The starting design was a 113-residue nanobody, modelled against a patch made mostly of loops on bacterial 2-(1,2-epoxy-1,2-dihydrophenyl)acetyl-CoA isomerase. Every structure and outcome here was computed, and none was measured in a lab.

Target sequence: MSATQMQLGDVAVSIEDGIATLTLDRRPHNAITTETAVALAEFFRSAAERSDVRVVLLTAAGPIFCAGADIGDMSGIAERTTLDYRNGYTAHTKLFEAMWETEVPVISAVGGKVAGIGWMLALLADLVVADQDVRWTHTFTRRGMVPHAGDPYFLTRLIPFRRLMEISLLSDGVSGSTLEEWGIVNRAVPADAVVATARELAERLAVGPTRSLGMTKQLYRRALDLPIQAALTDERASVALIATTHDRAEGLAAFVEGRPPVFLGR

Starting nanobody: DVQLVESGGGLVQPGGSLRLSCAASESISNFIVMAWYRQGPGEQRELVAVIFGPEFRFYADSVKGRFTISRDNAKNMVYLLMSNLRPEDTAVYYCNRDPNAPWGQGTQVTVSS

Backbone model:
């Protein structure tokens, strides 16, 4: 499909020119409900199977990108069991697994405040563009809580350890500019340039060799956890699979012929 | 469900000031995010100000520098202090924490000479 609109809980999806633009809109807080987490997880799991999706651009409406999880009505809090607390973030964890594992490039355009599990929504993208002035807060310990929904697993892989301890234990908040300086986000730009900068990156990836880009990001992500022999086996399998694609043949032909390649994402 | 009751609106002259109040039926200390919206005649409801935790405040460009959002958790109140009011600030003002939560009746602010 060359142009598609759909809704995934609180996320509006517009697919055009190979770019799936996902806009979280549950203003003002943009907290992720269980329903939204389930719908988003399914989208990320199936994104690489869609011929009309070559890159995902994730953004949010309003001054807050994501304030965290919304796990239900506060009126039922006193009735929650230990098991309810243990399982309350299962849907959000599965969303973040799906984001980690998706075989298409993902860019986040972070134009607003980030708190709680919103850190993972922003940082599990492959490229991150952030508002240079907006502060992100990792607020779990300020509330006597621990990070959850996969936060310790994922952020340990994305943030230098001493910076992660500072972010999590002191919880004072960190600006987009500081996150760029620390190598955690790719671009920190003025508020009015966040979406445009992220879209420029998405447009570049949307005309790229989608299967190659998706397999490449996955080789790196899986290598973080694989023993060397398994990682090298995974690499060899990927090399063999990419050789069957149109884009690999086109890339080689264009190089030999001295012309720009024309990738189709297949 | 939490009920929110807006008050403090009225008729003021341009340049005047008003303080809007939002009273909640339950403790607001559990609501990390609270916001004020407004809806002018024939217009859609728009976000005016946000308070998130102890440090984050947001204001729409049209009101920045003139409006101040605050909260008093002990009194179960959220406030919007509006100063240097303009005719274009005329609207019904609402507070809420979640767009899917029930809206109150709002409080009318009219700025005219």
């Amino acid at each position: 499909m060359s142009a598609t609109q759909m809704q995934l809980g609180d996320v509006a999806v517009s697919i055009e020119d190979g770019i799936a633009t996902l806009t979280l809109d549950r203003r003002p807080h943009n907290a992720i409900t269980t329903e939204t987490a389930v719908a988003l997880a399914e989208f990320f799991r199936s994104a690489a199977e869609r011929s009309d999706v070559r890159v995902v651009l994730l953004t949010a409406a309003g001054p807050i990108f994501c304030a965290g999880a919304d796990i239900g009505d506060m009126s039922g809090i006193a009735e929650r069991t230990t098991l309810d607390y243990r399982n309350g973030y299962t849907a959000h964890t599965k969303l973040f697994e799906a984001m980690w594992e998706t075989e298409v490039p993902v860019i986040s355009a972070v134009g607003g405040k980030v708190a709680g599990i919103g850190w993972m929504l922003a940082l599990l993208a492959d490229l991150v563009v952030a508002d240079q002035d907006v502060r992100w807060t990792h607020t779990f310990t300020r509330r006597g809580m621990v990070p959850h929904a996969g936060d310790p697993y994922f952020l340990t892989r994305l943030i230098p350890f001493r910076r992660l301890m500072e972010i999590s234990l002191l919880s004072d908040g960190v600006s987009g500019s500081t996150l760029e300086e620390w190598g955690i986000v790719n671009r920190a730009v003025p508020a009015d340039a966040v979406v445009a900068t992220a879209r420029e990156l998405a447009e570049r990836l949307a005309v790229g060799p989608t299967r190659s880009l998706g397999m490449t990001k996955q080789l790196y992500r899986r290598a973080l956890d694989l023993p060397i022999q398994a990682a090298l086996t995974d690499e060899r399998a990927s090399v063999a699979l990419i050789a069957t694609t149109h884009d690999r043949a086109e890339g080689l032909a264009a190089f030999v012929e001295g012309r720009p390649p024309v990738f189709l994402g297949r | 469900d939490v009920q929110l009751v807006e008050s403090g609106g009225g008729l003021v002259q341009p340049g005047g000031s008003l303080r809007l109040s939002c009273a909640a039926s339950e403790s607001i200390s559990n609501f990390i995010v609270m916001a004020w919206y407004r809806q002018g005649p024939g217009e859609q409801r728009e976000l005016v100000a946000v308070i998130f935790g102890p440090e984050f405040r947001f204001y729409a460009d049209s009101v920045k520098g003139r409006f101040t959002i605050s909260r008093d958790n002990a009194k179960n109140m959220v406030y919007l202090l509006m100063s240097n009011l303009r005719p274009e600030d005329t609207a019904v003002y609402y507070c809420n924490r979640d767009p899917n939560a029930p809206w109150g009746q709002g409080t009318q602010v009219t700025v005219s000479s």

Residues are numbered sequentially along each chain, not by an antibody scheme. The nanobody used all three binding loops. In CDR1, Val33 and Ala35 rested on the target's Pro28, with Val33 also reaching His29 and Ile64. In CDR2, Val50, Phe52, Phe56 and Phe58 spread across target residues Pro28, Pro63, Ile64, Ala67, Lys113 and Ala115, joined at Pro63 by framework Leu47. In CDR3, Asp98 and Pro99 met the target loop carrying Arg26, Arg27 and His29. This design served as the first lead.

## Design 1: Asn100Arg

Asn100Arg, in CDR3, left predicted binding about the same. The asparagine had only grazed the target's Asp10 and Arg26. Arginine formed a salt bridge with Asp10, but also lay against the positively charged Arg26, so attraction and repulsion may have cancelled. The edit was not kept.

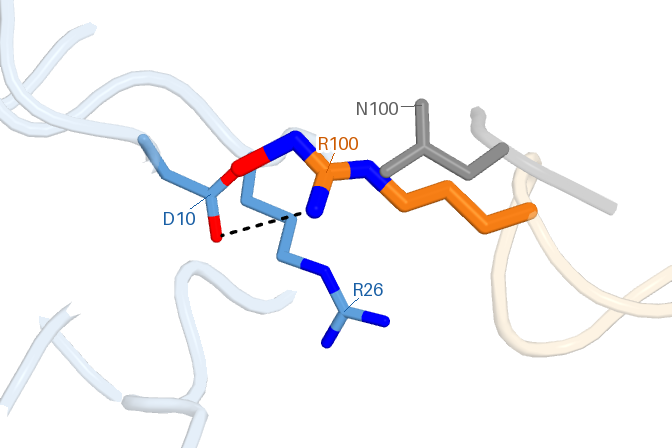
Asn100Arg, with the old side chain in gray, the new one in orange, and target residues Asp10 and Arg26 in blue. In every panel, a dashed line is a polar contact in that particular model; only those that persist from model to model count as bonds in the text.

## Design 2: Ile32Asp

The predicted effect of Ile32Asp, in CDR1, was negative. The isoleucine had made only glancing contact with the target's Arg143. An acid might seem a natural partner for that arginine, but the variant could not be placed reliably on the target, and the contacts did not explain the loss.

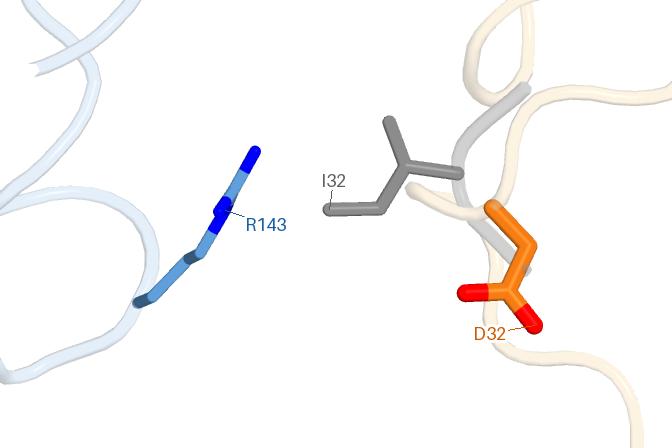
Ile32Asp, laid onto the earlier pose beside target Arg143.

## Design 3: Ala35His

With Ala35His, the nanobody was predicted to bind more weakly. The small methyl group of this CDR1 alanine had sat against the target's Pro28. The variant had no dependable pose, perhaps because a histidine ring needed more room than that spot offered.

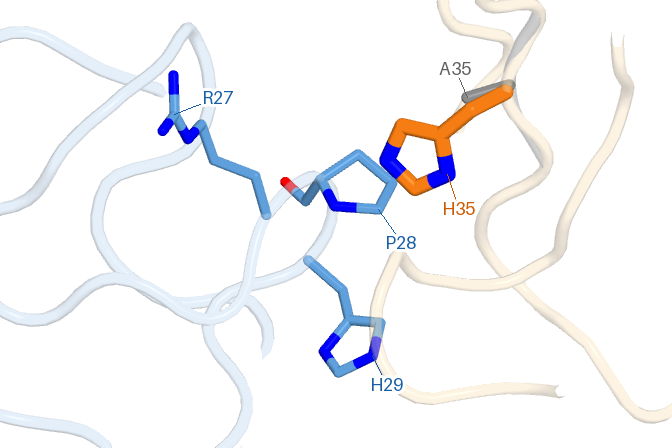
Ala35His on the earlier pose, with target Arg27, Pro28 and His29.

## Design 4: Val50Pro

Val50Pro scored below the current lead. In CDR2, the valine had also made a nonpolar contact with the target's Pro28, and without it the binding mode became uncertain. Proline restricts the backbone and lacks an amide hydrogen, so it may have distorted the strand leading into the loop.

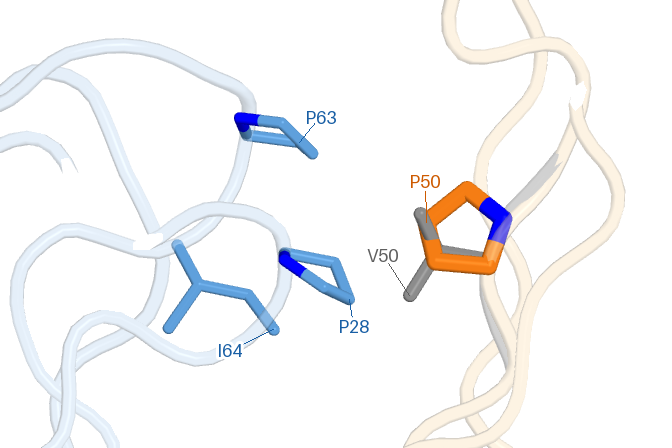
Val50Pro, overlaid on the earlier pose near target Pro28, Pro63 and Ile64.

## Design 5: Ile32Trp

Ile32Trp was predicted to weaken binding. A large aromatic ring replaced the side chain that had brushed the target's Arg143, and no trustworthy arrangement emerged. Both a small acid and a bulky ring had now fared poorly here in the starting design, which isoleucine's faint contact did little to explain.

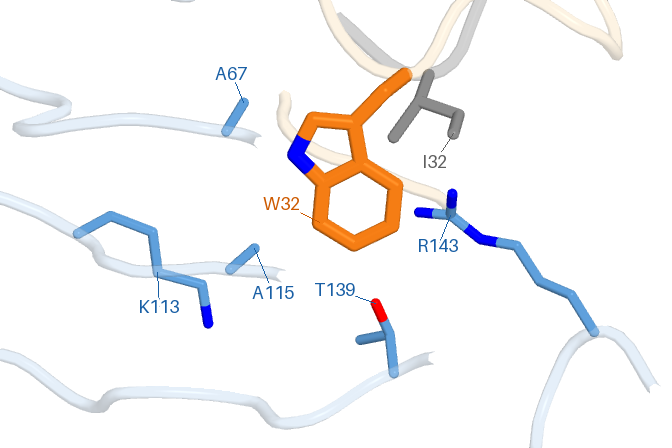
Ile32Trp on the earlier pose, among target Ala67, Lys113, Ala115, Thr139 and Arg143.

## Design 6: Glu55Gly

The Glu55Gly variant was expected to be a weaker binder. This CDR2 glutamate had no steady contact with the target, yet its removal left the docking unclear. Glycine may have loosened the loop, or the lost charge may have mattered at longer range.

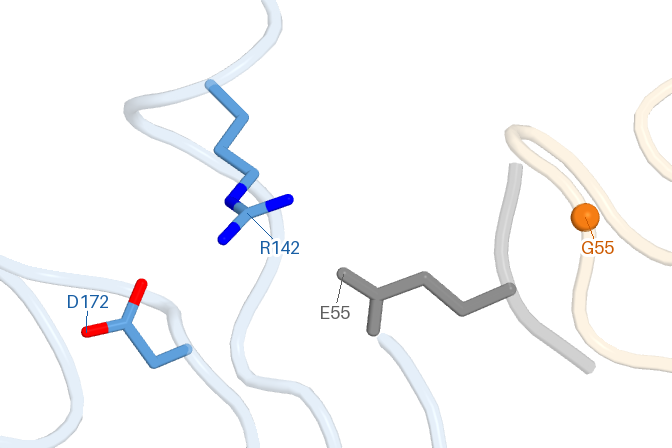
Glu55Gly, set onto the earlier pose with target Arg142 and Asp172.

## Design 7: Asp98Trp

Asp98Trp had a negative predicted effect. From CDR3, the aspartate had formed a salt bridge with the target's Arg26 and a hydrogen bond to His29, despite lying near the target's acidic Asp70. Tryptophan is much larger and cannot supply that charge pairing, a plausible reason why the variant found no convincing fit.

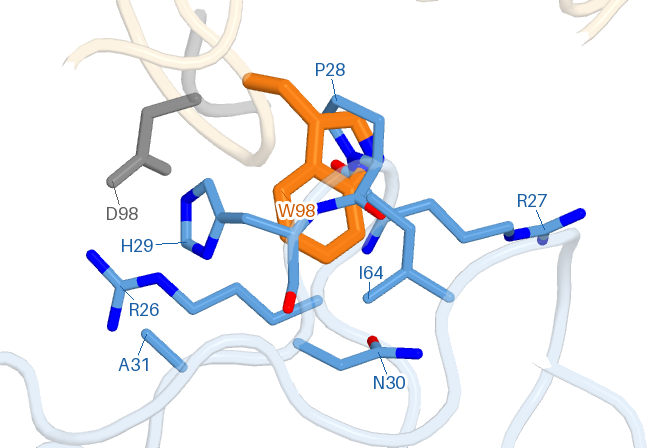
Asp98Trp on the earlier pose, beside the target stretch from Arg26 to Ala31 and target Ile64.

## Design 8: Phe56Tyr

Phe56Tyr scored below the current lead, which was still the starting design. The CDR2 phenylalanine had leaned on the target's Lys113. Tyrosine added only a hydroxyl, but the pose became unreliable. A polar tip may have been awkward to accommodate, though the contacts gave no clear cause.

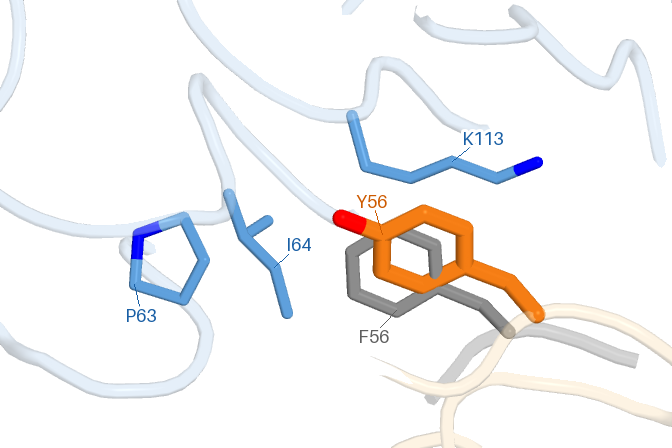
Phe56Tyr with target Pro63, Ile64 and Lys113.

## Design 9: Phe52Met

With Phe52Met, the nanobody was predicted to bind more tightly. The CDR2 phenylalanine had touched the target's Ile64, Ala67, Lys113 and Ala115. Methionine gave up Ala115 and kept the rest, while the binder's Phe56 gained contact with target Pro63. A flexible, still hydrophobic side chain may have let the loop settle more comfortably. This design became the current lead.

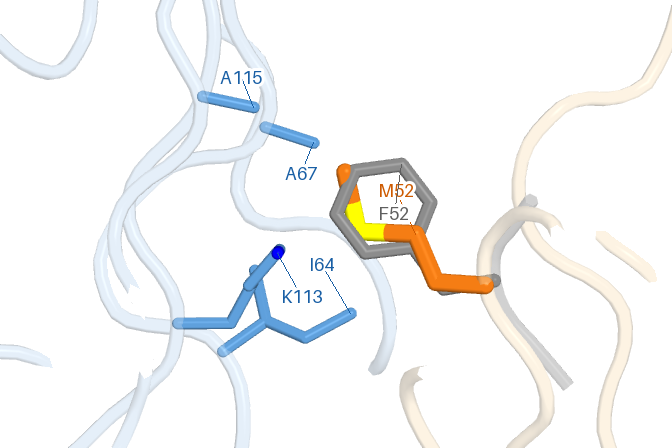
Phe52Met among target Ile64, Ala67, Lys113 and Ala115.

## Design 10: Met52Trp

Met52Trp was predicted to weaken binding greatly. Methionine had fitted against the target's Ile64, Ala67 and Lys113, whereas the tryptophan variant could not be positioned with confidence. Methionine had now outscored both aromatic residues, suggesting that shape and flexibility counted for more here than hydrophobic bulk.

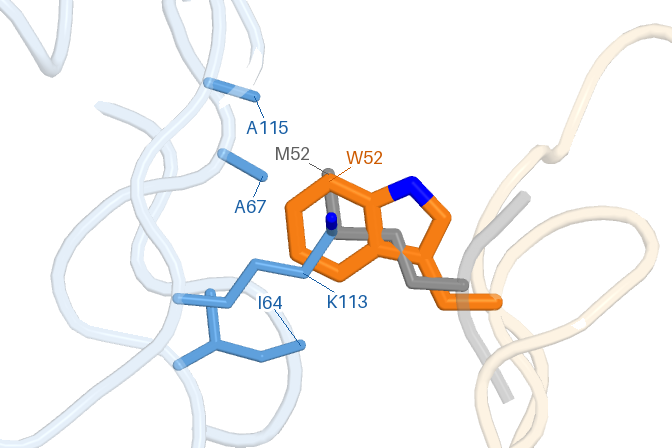
Met52Trp beside target Ile64, Ala67, Lys113 and Ala115.

## Design 11: Phe58Arg + Asp98Asn

Phe58Arg + Asp98Asn scored far below the current lead. The first edit put a charge where a CDR2 ring had covered the target's Pro63. The second kept the shape of the CDR3 aspartate but removed the charge that paired with target Arg26. The modelled complex was too uncertain to read, and either edit, or both, could have been responsible.

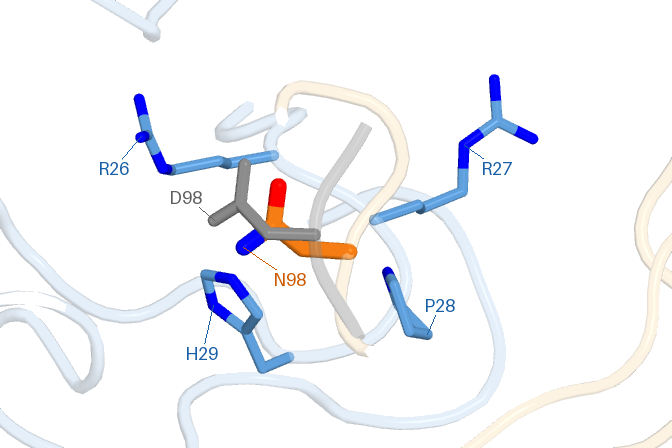
Asp98Asn, laid onto the earlier pose with target Arg26, Arg27, Pro28 and His29.

## Design 12: Phe56Val

The predicted effect of Phe56Val was strongly negative. In the current lead, the ring spanned the target's Pro63, Ile64 and Lys113. Valine was probably too short to do the same, and no clear binding mode remained. Together with the tyrosine result, this pointed to a preference for a large, wholly nonpolar side chain.

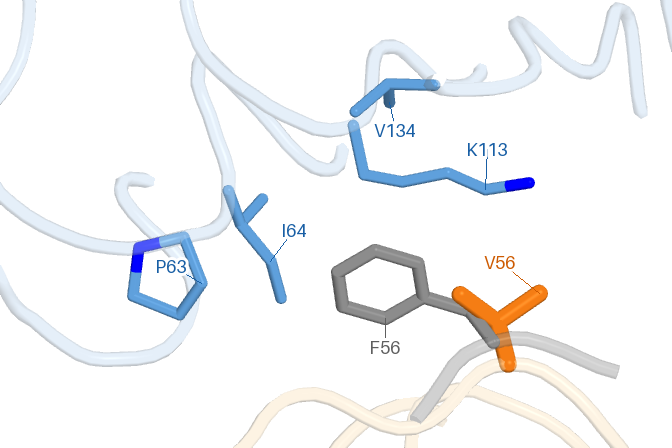
Phe56Val on the earlier pose, near target Pro63, Ile64, Lys113 and Val134.

## Design 13: Pro99Glu

The Pro99Glu variant was expected to be a much stronger binder. The CDR3 proline had simply rested against the target's Arg27. Glutamate kept that contact and added both a salt bridge and a backbone-to-backbone hydrogen bond with the same arginine. Next door, the binder's Asp98 now also nestled against target Arg26.

The edit supplied a charge suited to this basic loop and restored the backbone amide hydrogen that proline lacks, and either could have contributed. The current lead now carried Phe52Met + Pro99Glu.

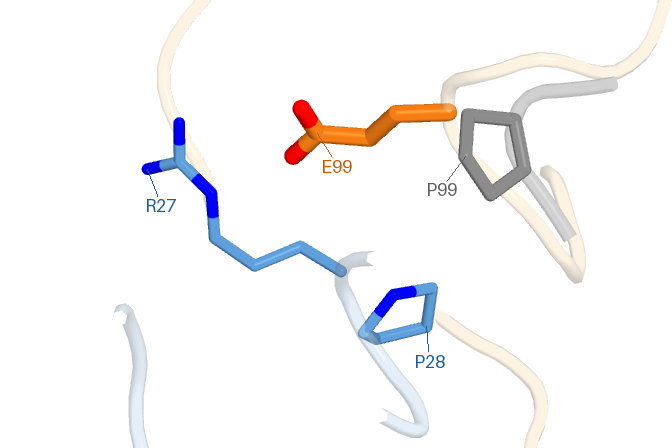
Pro99Glu with target Arg27 and Pro28.

## Design 14: Val50Trp

Val50Trp scored far below the new lead. By this stage the valine made only light contact with the target's Pro28, Pro63 and Ile64, but that did not necessarily mean there was space to fill. Tryptophan may have crowded the surfaces apart, as the variant had no well-defined placement.

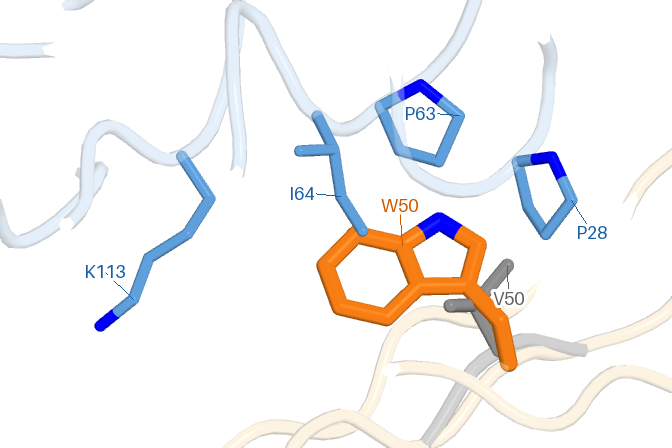
Val50Trp, overlaid on the earlier pose with target Pro28, Pro63, Ile64 and Lys113.

## Design 15: Asp98Pro

With Asp98Pro, the nanobody was predicted to bind far more weakly. Proline could replace neither the salt bridge to the target's Arg26 nor the side chain's capacity to hydrogen-bond near target His29, and the pose was left in doubt. Every design lacking this aspartate had lost ground, consistent with a role as an anchor.

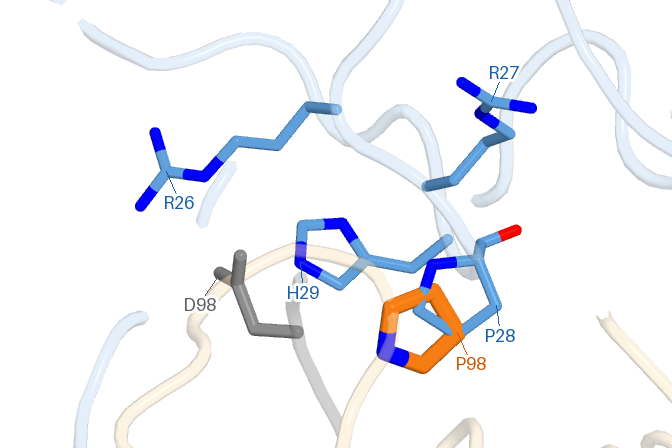
Asp98Pro on the earlier pose, beside target Arg26, Arg27, Pro28 and His29.

## Design 16: Ile32Asp + Asn100Arg

Ile32Asp + Asn100Arg was predicted to strengthen binding, and both edits were kept. Where the old side chains had only skimmed the surface, Asp32 formed a salt bridge with the target's Arg143, and Arg100 formed one with target Asp10. Some like charges sat close together, with Arg100 against target Arg26 and the binder's Asp98 near target Asp70.

Made singly in the starting design, Ile32Asp had been unfavorable and Asn100Arg neutral. Perhaps Met52 and Glu99 held the nanobody steadily enough for these outlying charges to help, or perhaps the new edits depended on each other. Neither was tried alone on this lead, so neither could take the credit.

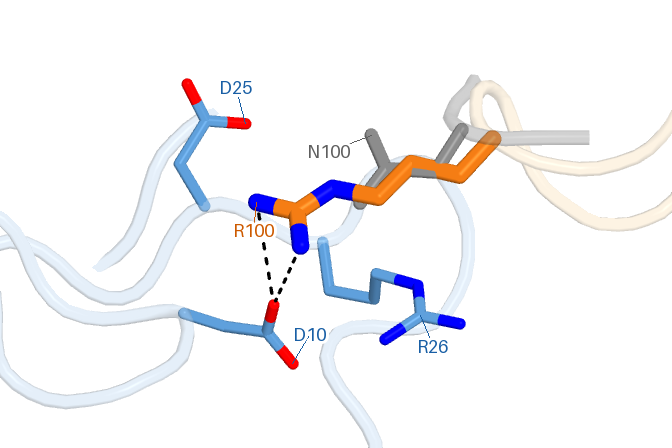
Asn100Arg with target Asp10, Asp25 and Arg26.

## What the target wants from a binder

The best design overall carried Ile32Asp + Phe52Met + Pro99Glu + Asn100Arg. It scored far above the start, and its interface was predicted with confidence.

Final nanobody: DVQLVESGGGLVQPGGSLRLSCAASESISNFDVMAWYRQGPGEQRELVAVIMGPEFRFYADSVKGRFTISRDNAKNMVYLLMSNLRPEDTAVYYCNRDERAPWGQGTQVTVSS

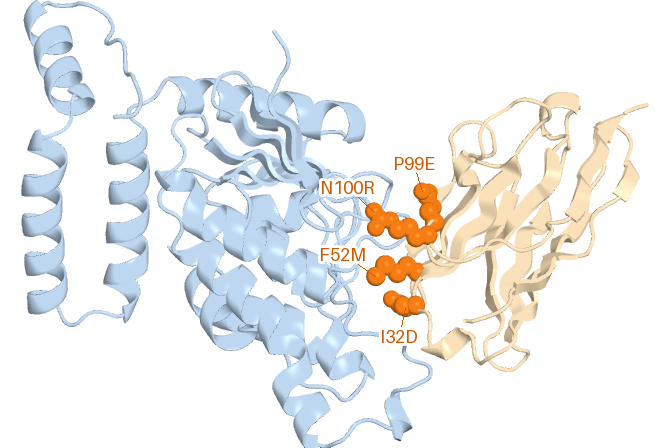
The whole final complex, with the target in pale blue, the binder in pale orange and the side chains that differ from the start as orange spheres.

In this model, the binder's Glu55 formed a salt bridge with target Arg142. Glu99 still lay against target Arg27 and kept its backbone hydrogen bond, but it no longer showed the salt bridge and sat near the target's acidic Asp25.

The predictions favor a nonpolar core flanked by matched charges. Facing the target's Arg26, Arg27 and His29, they favor aspartate at binder position 98 and glutamate at 99, with a backbone free to hydrogen-bond. Over the target's Pro63, Ile64, Ala67 and Lys113, they favor flexible methionine at 52 and phenylalanine at 56. Around target Pro28, they favor compact nonpolar side chains, such as the binder's Ala35 and Val50. The binder's Val33, Leu47 and Phe58 completed this surface, though none was varied alone.

At the edges, the predictions favor acids at binder positions 32 and 55, opposite the target's Arg143 and Arg142, and arginine at 100, opposite target Asp10. The edits at 32 and 100, however, helped only when made together on an already improved lead. The changes to avoid, by these predictions, are bulky rings at 32, 35, 50 or 52, proline at 50, glycine at 55, a shorter or more polar side chain at 56, and loss of the acid at 98.